# Substitutions in a minibinder against a DUF3291 domain-containing protein

The target is a DUF3291 domain-containing protein from Actinomycetes.

Target sequence: MPVLPWVTPNPARPDTHAYVMASRFEVRSLKDVPRFFLKSLVAWRQVRRAPGALGASLEARPFRKVFHTLSAWESREALYAYARAEPHRSVMTGLRAAMRDSTFTFWEVPVDRLPIDWDDAKRRIDARARDGAAAPEGRDGAPDGHGAAR

Starting binder sequence: EFDFGGMSPFEISAAILAFFADTYAIAEVADYLKIEDPDEVQKAFKEFIKVGGDLEKLKKAMQ

Modelled complex:
């Protein structure tokens, strides 16, 4: 059971697809959370009223500094429009240093598959993490800058 | 009663801020570099964190 249960800001149109994002977000510190508490409430209200938002759910493990996010949108453009709305920029200056890592993935589903199952979302996040950790053998240009042959 | 543990107002706020920061950073990186491929966005985001969240440095690093 998600900690913040699935909300549905806008009803989905039948026979359409949702653009889904799921992520595991890791932070270095939670010390700035109290400073941004009121802005966090504004941000949550914004997603609940965001044009094109079809769903969202959040899971928190704050003592482990790990958070999972799940959201569904009518389009990628709707997600990006939400992300650029106020007060995002003012908050981000204070939070960029707290970001440690994020593993995320996007996919599309028919809207009749909403709400998204958290177990499926986590499997997709884990698969993305494995692909990133097992990146192909670096076929990049020669590592001349290593200085191994200085 | 939640299997994930009851969330205090602090924990709820932290989860919302993580969602907010995550979506903003991903969208800003993708838009600034004009990337649509999720794998490319993931790579760019890792670099973005490396350069301390500086879009100008990110753009130079990705050239």

All structures and binding changes here come from a computer model's assessment of each variant's interface, not from measurement.

## Trial 1: A27V

A27V is predicted to improve binding. In the binder's first helix, Ala27 rests against the target's Tyr80, and valine keeps that contact while also reaching Ala83. Its branched side chain probably fills this nonpolar patch better, even though binder Asp31 stops packing against target Arg84 and binder Glu36 loses a backbone hydrogen bond with target Arg76. The variant becomes the parent, on which further substitutions are made.

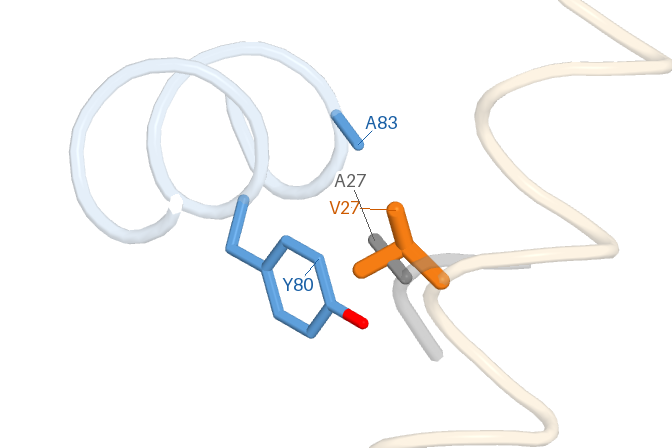
A27V beside target Tyr80 and Ala83, with the old side chain in gray, the new one in orange and target residues in blue. Each close-up shows one of several predicted models, with close polar atoms joined by dashes; a bond that most other predictions lack is treated as absent in the text.

## Trial 2: F10N/Q42K

With F10N/Q42K, predicted binding is much weaker, so the parent stays. In the parent, Phe10 lies against target Leu30 and Val33, while Gln42, in the second helix, hydrogen-bonds to the backbone of target Ser102 and Phe104. Asparagine offers little nonpolar surface, and lysine cannot both donate and accept hydrogen bonds as an amide does. Either could matter, but the variant cannot be placed reliably on the target.

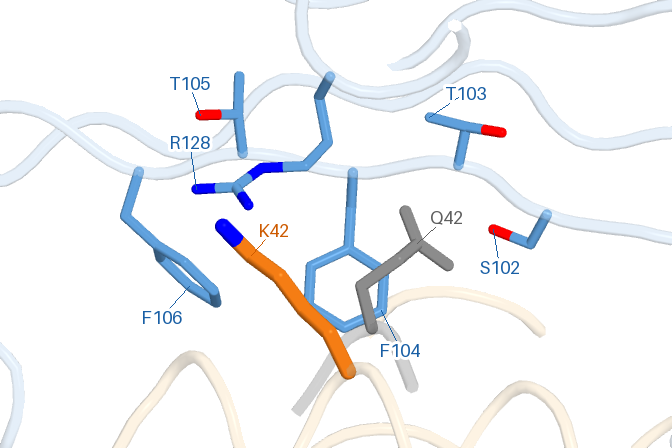
Q42K, shown with target Ser102, Thr103, Phe104 and Arg128.

## Trial 3: V27M

V27M leaves predicted binding about the same. Methionine retains valine's contacts with target Tyr80 and Ala83 and extends to Leu79 and Phe106. Meanwhile, binder Phe20 loses target His88, and binder Ala30 loses target Tyr80. These gains and losses may cancel, and Val27 is kept.

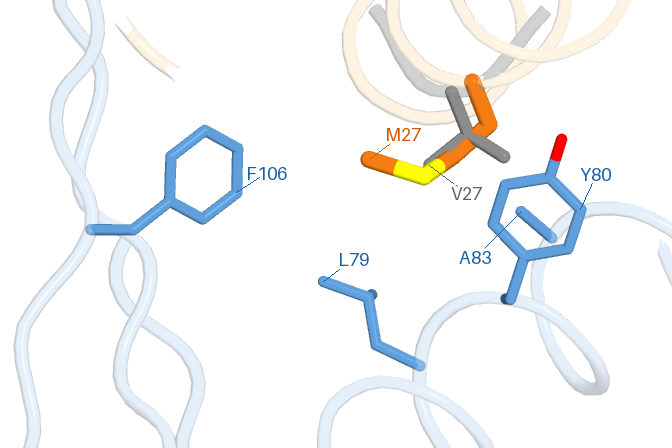
V27M among target Leu79, Tyr80, Ala83 and Phe106.

## Trial 4: A14R/F48N

A14R/F48N comes out far behind in the prediction and is dropped. Ala14, in the binder's first helix, fits against target Val33 and Phe67. Arginine trades Val33 for Leu30, and nearby binder Phe10 loses both, which suggests crowding. In the second helix, Phe48 covers target Arg96 and Met99, whereas asparagine only grazes Arg96. The two costs cannot be separated here.

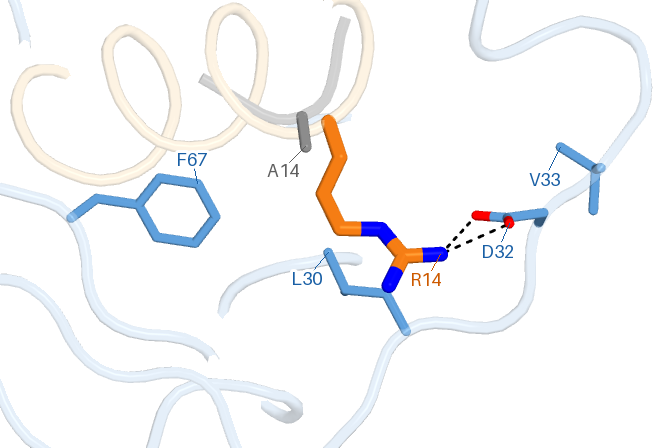
A14R with target Leu30, Asp32, Val33 and Phe67.

## Trial 5: K46L

K46L is expected to reduce affinity. From the binder's second helix, Lys46 lies along target Asp101 and forms a salt bridge with it. Leucine makes only glancing contact with Asp101 and Ser102, and binder Ala25 also parts from target Met99. The missing charge pair is the likeliest cause, and the parent keeps its lysine.

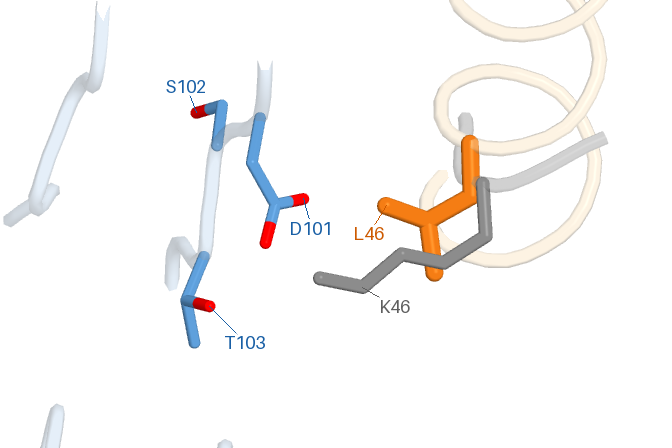
K46L next to target Asp101, Ser102 and Thr103.

## Trial 6: F10M/D31V

F10M/D31V comes out level with the parent in the prediction and is not adopted. At binder position 10, packing shifts from target Leu30 and Val33 to Pro34 and Phe37. Val31 still touches target Tyr80 but replaces Asp31's salt bridge to target Arg84 with simple packing. Binder Glu28 switches its salt bridge from target Arg96 to Arg84, perhaps compensating in part.

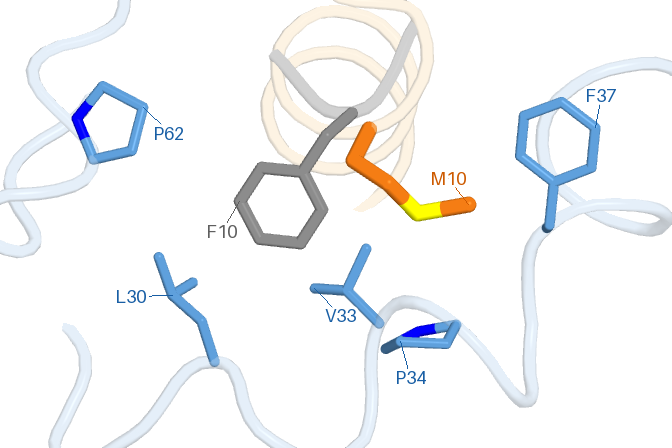
F10M near target Leu30, Val33, Pro34 and Phe37.

## Trial 7: V41K/K46N

V41K/K46N is predicted to impair binding severely, and neither substitution is kept. The parent's Val41 sits against target Phe104, so lysine would bring a charge to a nonpolar contact. Asparagine at 46 cannot make the salt bridge to target Asp101, a loss that already looks costly in K46L. Both explanations rest on the parent's structure, since the variant yields no trustworthy complex.

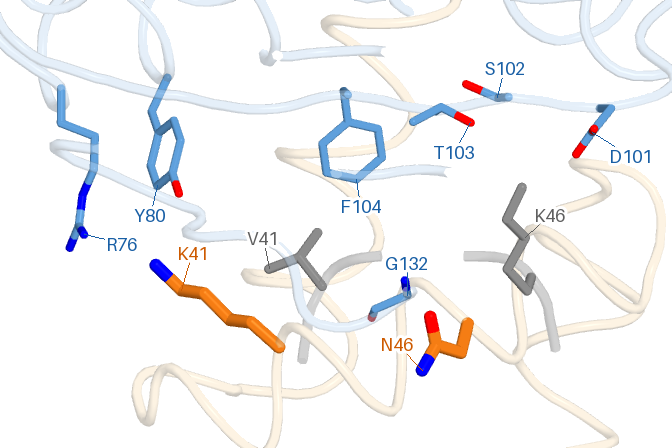
V41K/K46N, shown with target residues including Asp101, Ser102 and Phe104.

## Trial 8: F2N

Predicted binding is essentially unchanged by F2N. Position 2 lies in the binder's N-terminal loop, where neither phenylalanine nor asparagine holds a consistent contact with the target. There seems to be little to lose by removing the ring, and the parent stays as it is.

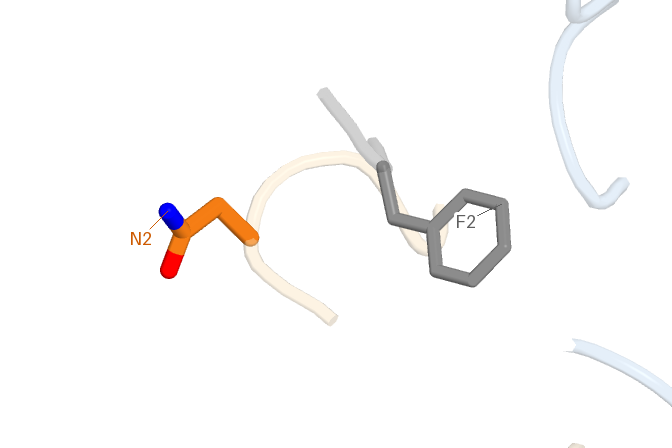
F2N, with the old binder laid onto the new pose and no target residue close enough to draw.

## Trial 9: F10Y/F45A

F10Y/F45A is expected to leave affinity much as it is, and is not carried forward. Binder Tyr10 keeps target Leu30 and Val33, adds Pro34, and hydrogen-bonds to the Leu30 backbone. In the second helix, Phe45 touches target Ser102 and Phe104, while alanine reaches only Phe104. A gain at one site may offset a loss at the other, or both substitutions may be neutral.

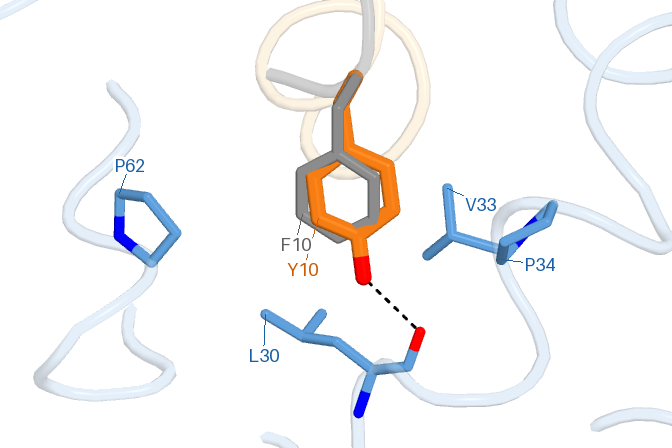
F10Y beside target Leu30, Val33, Pro34 and Pro62.

## Trial 10: Q42N

Q42N is expected to reduce affinity sharply. Binder Gln42 leans on target Phe104 and hydrogen-bonds to the strand backbone at Ser102 and Phe104. Asparagine has the same amide on a side chain one methylene shorter, and no reliable bound arrangement emerges for it. A strand's backbone has little freedom to move toward a partner, so the shorter reach plausibly breaks those bonds. Gln42 stays.

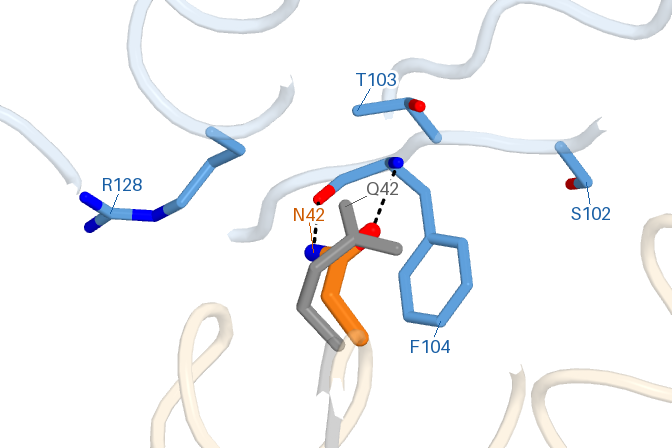
Q42N with target Ser102, Thr103, Phe104 and Arg128.

## Trial 11: A14M

Predicted binding is weaker with A14M, so Ala14 remains. Methionine preserves alanine's contacts with target Val33 and Phe67 and adds Leu30. Farther away, however, binder Gln42 loses its hydrogen bond to target Ser102, and binder Phe4 leaves target Leu4. A long side chain here may shift how the whole binder sits, a reading that also fits the arginine variant.

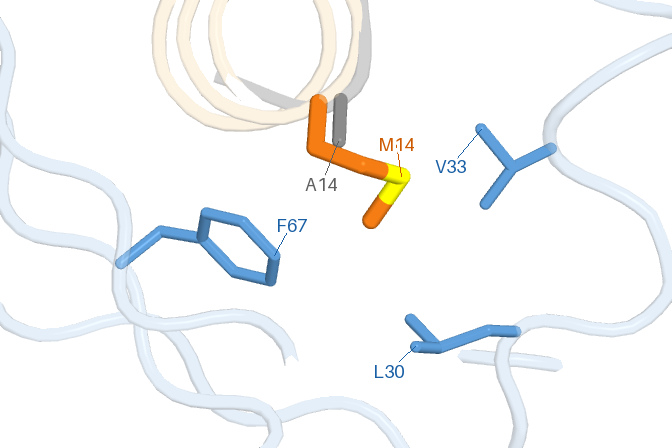
A14M against target Leu30, Val33 and Phe67.

## Trial 12: F2D

F2D makes no appreciable difference to predicted binding and is set aside. Like the phenylalanine it replaces, aspartate finds no lasting partner on the target. This loop position appears to tolerate a negative charge as readily as a neutral amide.

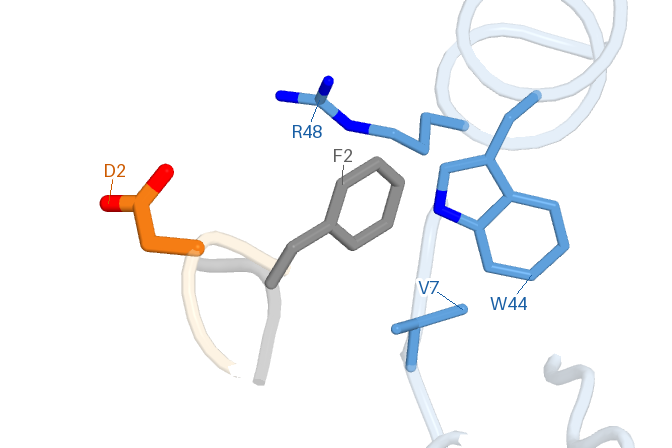
F2D, shown with target Val7, Trp44 and Arg48.

## Trial 13: I26L/Q42F

The prediction puts I26L/Q42F far behind the parent, which is retained. Binder Ile26 and Gln42 meet target Phe104 from different helices, but the variant's placement is too uncertain to read new contacts. Phenylalanine's side chain cannot supply glutamine's hydrogen bonds, making it the likelier cause given Q42N. The altered branching of Leu26 could also contribute.

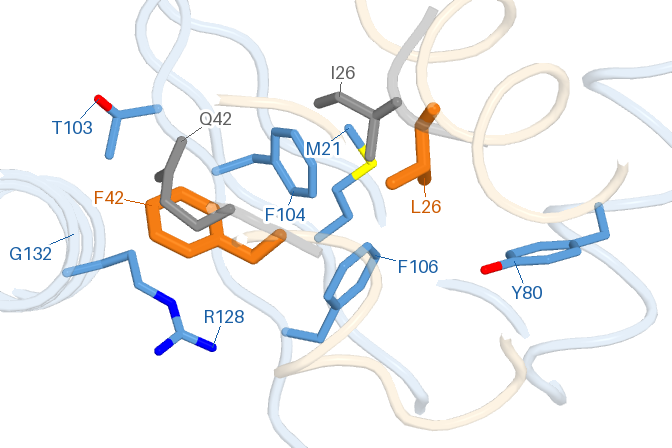
I26L/Q42F with target residues including Met21, Phe104 and Phe106.

## Trial 14: F2P

With F2P, predicted binding holds steady. Proline touches target Trp44, whereas binder Phe2 has no stable contact, yet the addition brings no evident benefit. A contact from a terminal loop may simply count for little, and the parent is unchanged.

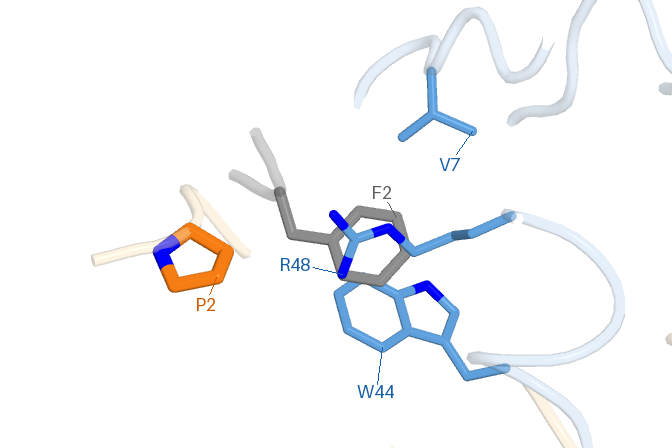
F2P near target Val7, Trp44 and Arg48.

## Trial 15: E28D

E28D is predicted neither to improve nor to impair binding. From the binder's first helix, both glutamate and aspartate form a salt bridge with target Arg96. Unlike at position 42, removing a methylene is tolerated, possibly because a flexible arginine can adjust to the shorter partner. The parent keeps Glu28.

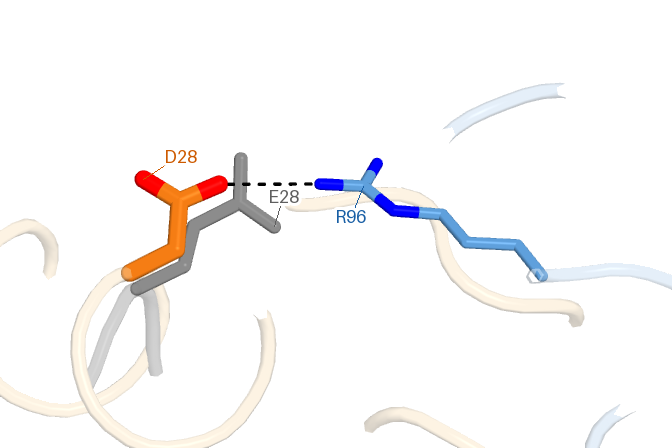
E28D beside target Arg96.

## Trial 16: P9Y

P9Y roughly ties with the parent in the prediction and is not taken up. Near the start of the binder's first helix, proline and tyrosine each contact target Phe37. The aromatic ring finds no additional partner, which may be why its extra size brings nothing.

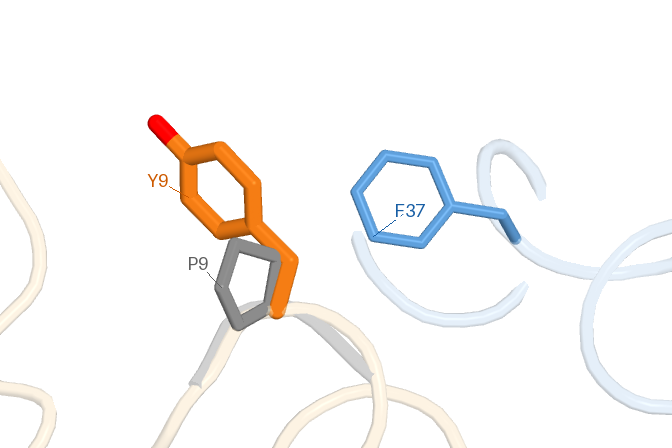
P9Y next to target Phe37.

## Trial 17: A21L

A21L is expected to enhance affinity. Ala21, midway along the binder's first helix, touches target Phe25 and Leu95. Leucine holds both and also reaches Met92 and Met99. It seems to fill a hydrophobic pocket that alanine leaves partly empty, without costing contacts elsewhere. The new parent carries A21L/A27V.

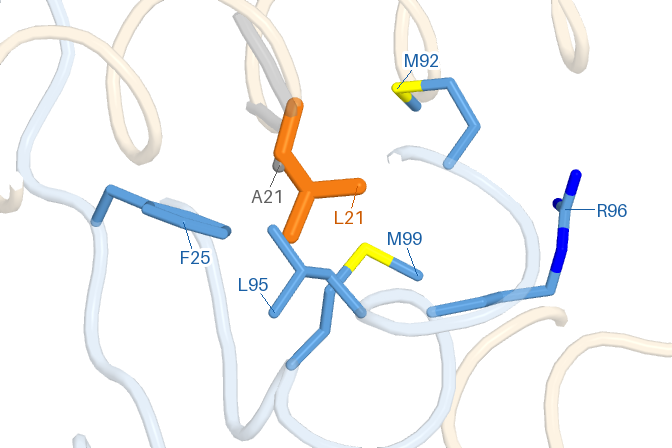
A21L among target Phe25, Met92, Leu95, Arg96 and Met99.

## Trial 18: D22E/V41L

Predicted binding is stronger with D22E/V41L, and both substitutions join the parent. Binder Glu22 keeps aspartate's hydrogen bonds to target Ser23 and Ser102 and its contact with Phe25. Leu41, like valine, meets target Phe104.

The gains appear along the binder's second helix: Gln42 now touches target Thr103, Phe45 reaches target Met99, and Lys46 hydrogen-bonds to the target's Ser102 backbone, though it packs less against Asp101. The longer side chains may seat this helix better, but neither can be credited alone.

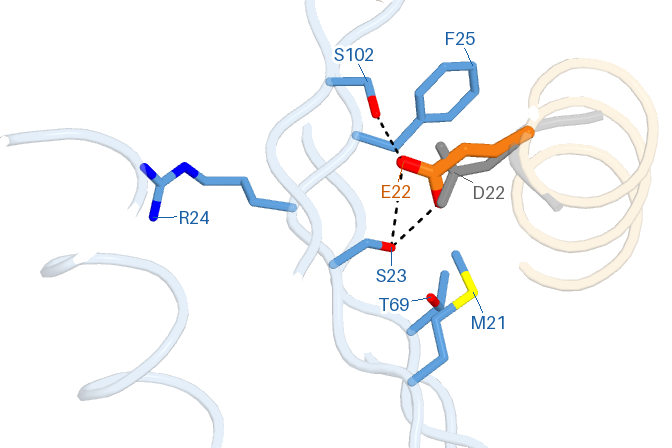
D22E with target Ser23, Phe25, Thr69 and Ser102.

## Trial 19: E22N/E28A

E22N/E28A comes out behind in the prediction, so the parent stands. Binder Asn22 preserves the hydrogen bonds to target Ser23 and Ser102, but Ala28 gives up glutamate's salt bridges to target Arg89 and Arg96. Binder Gln42 and Phe45 also lose target Thr103 and Met99, respectively. The cause could be the lost charge pairs, the shorter and neutral residue at 22, or both.

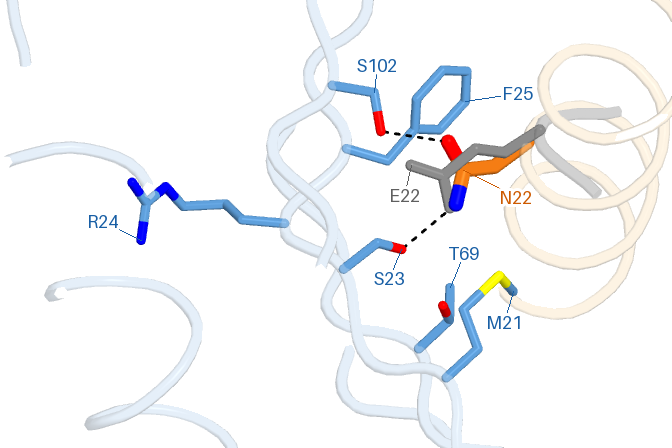
E22N with target Ser23, Phe25, Thr69 and Ser102.

## The resulting design

The best design of the series carries A21L/D22E/A27V/V41L, and its predicted binding is much stronger than that of the starting design.

Final binder sequence: EFDFGGMSPFEISAAILAFFLETYAIVEVADYLKIEDPDELQKAFKEFIKVGGDLEKLKKAMQ

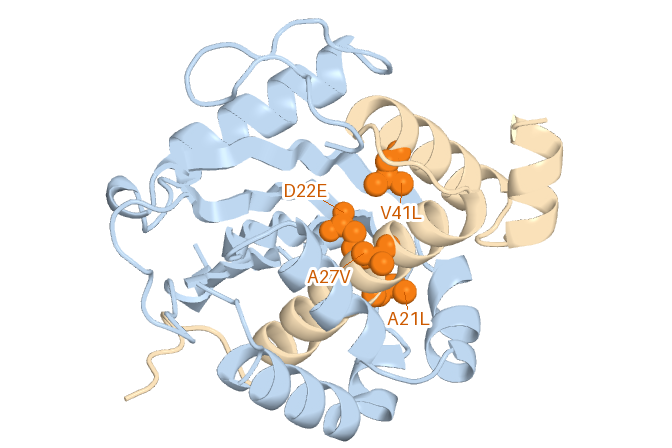
The whole final complex, with the target in pale blue, the binder in pale orange and side chains that differ from the start as orange spheres.

## What this target wants from a binder

The predictions favor a first helix with a largely nonpolar face, sized to fit each site. Leucine suits position 21, among target Phe25, Met92, Leu95 and Met99. Valine is enough at 27, against target Tyr80 and Ala83, while position 14 does best with a small alanine. Binder Leu17, Phe19 and Phe20 also pack broadly in the model, although no trial varies them.

On the second helix, the predictions most clearly favor glutamine at 42, bonded to the target's strand backbone, and lysine at 46, paired with target Asp101. Glutamate at 22 and leucine at 41 are favored as a pair. An acidic residue at 28, facing target Arg96, and phenylalanine at 48 also look worth keeping, though their removal is tested only alongside other substitutions.

The changes to avoid, by these predictions, are replacing Gln42, putting a long side chain at 14 and removing the positive charge at 46. Lysine at 41 is suspect too. Binder positions 2 and 9 are indifferent to the replacements tried, and position 10 accepts methionine or tyrosine in the combinations tested.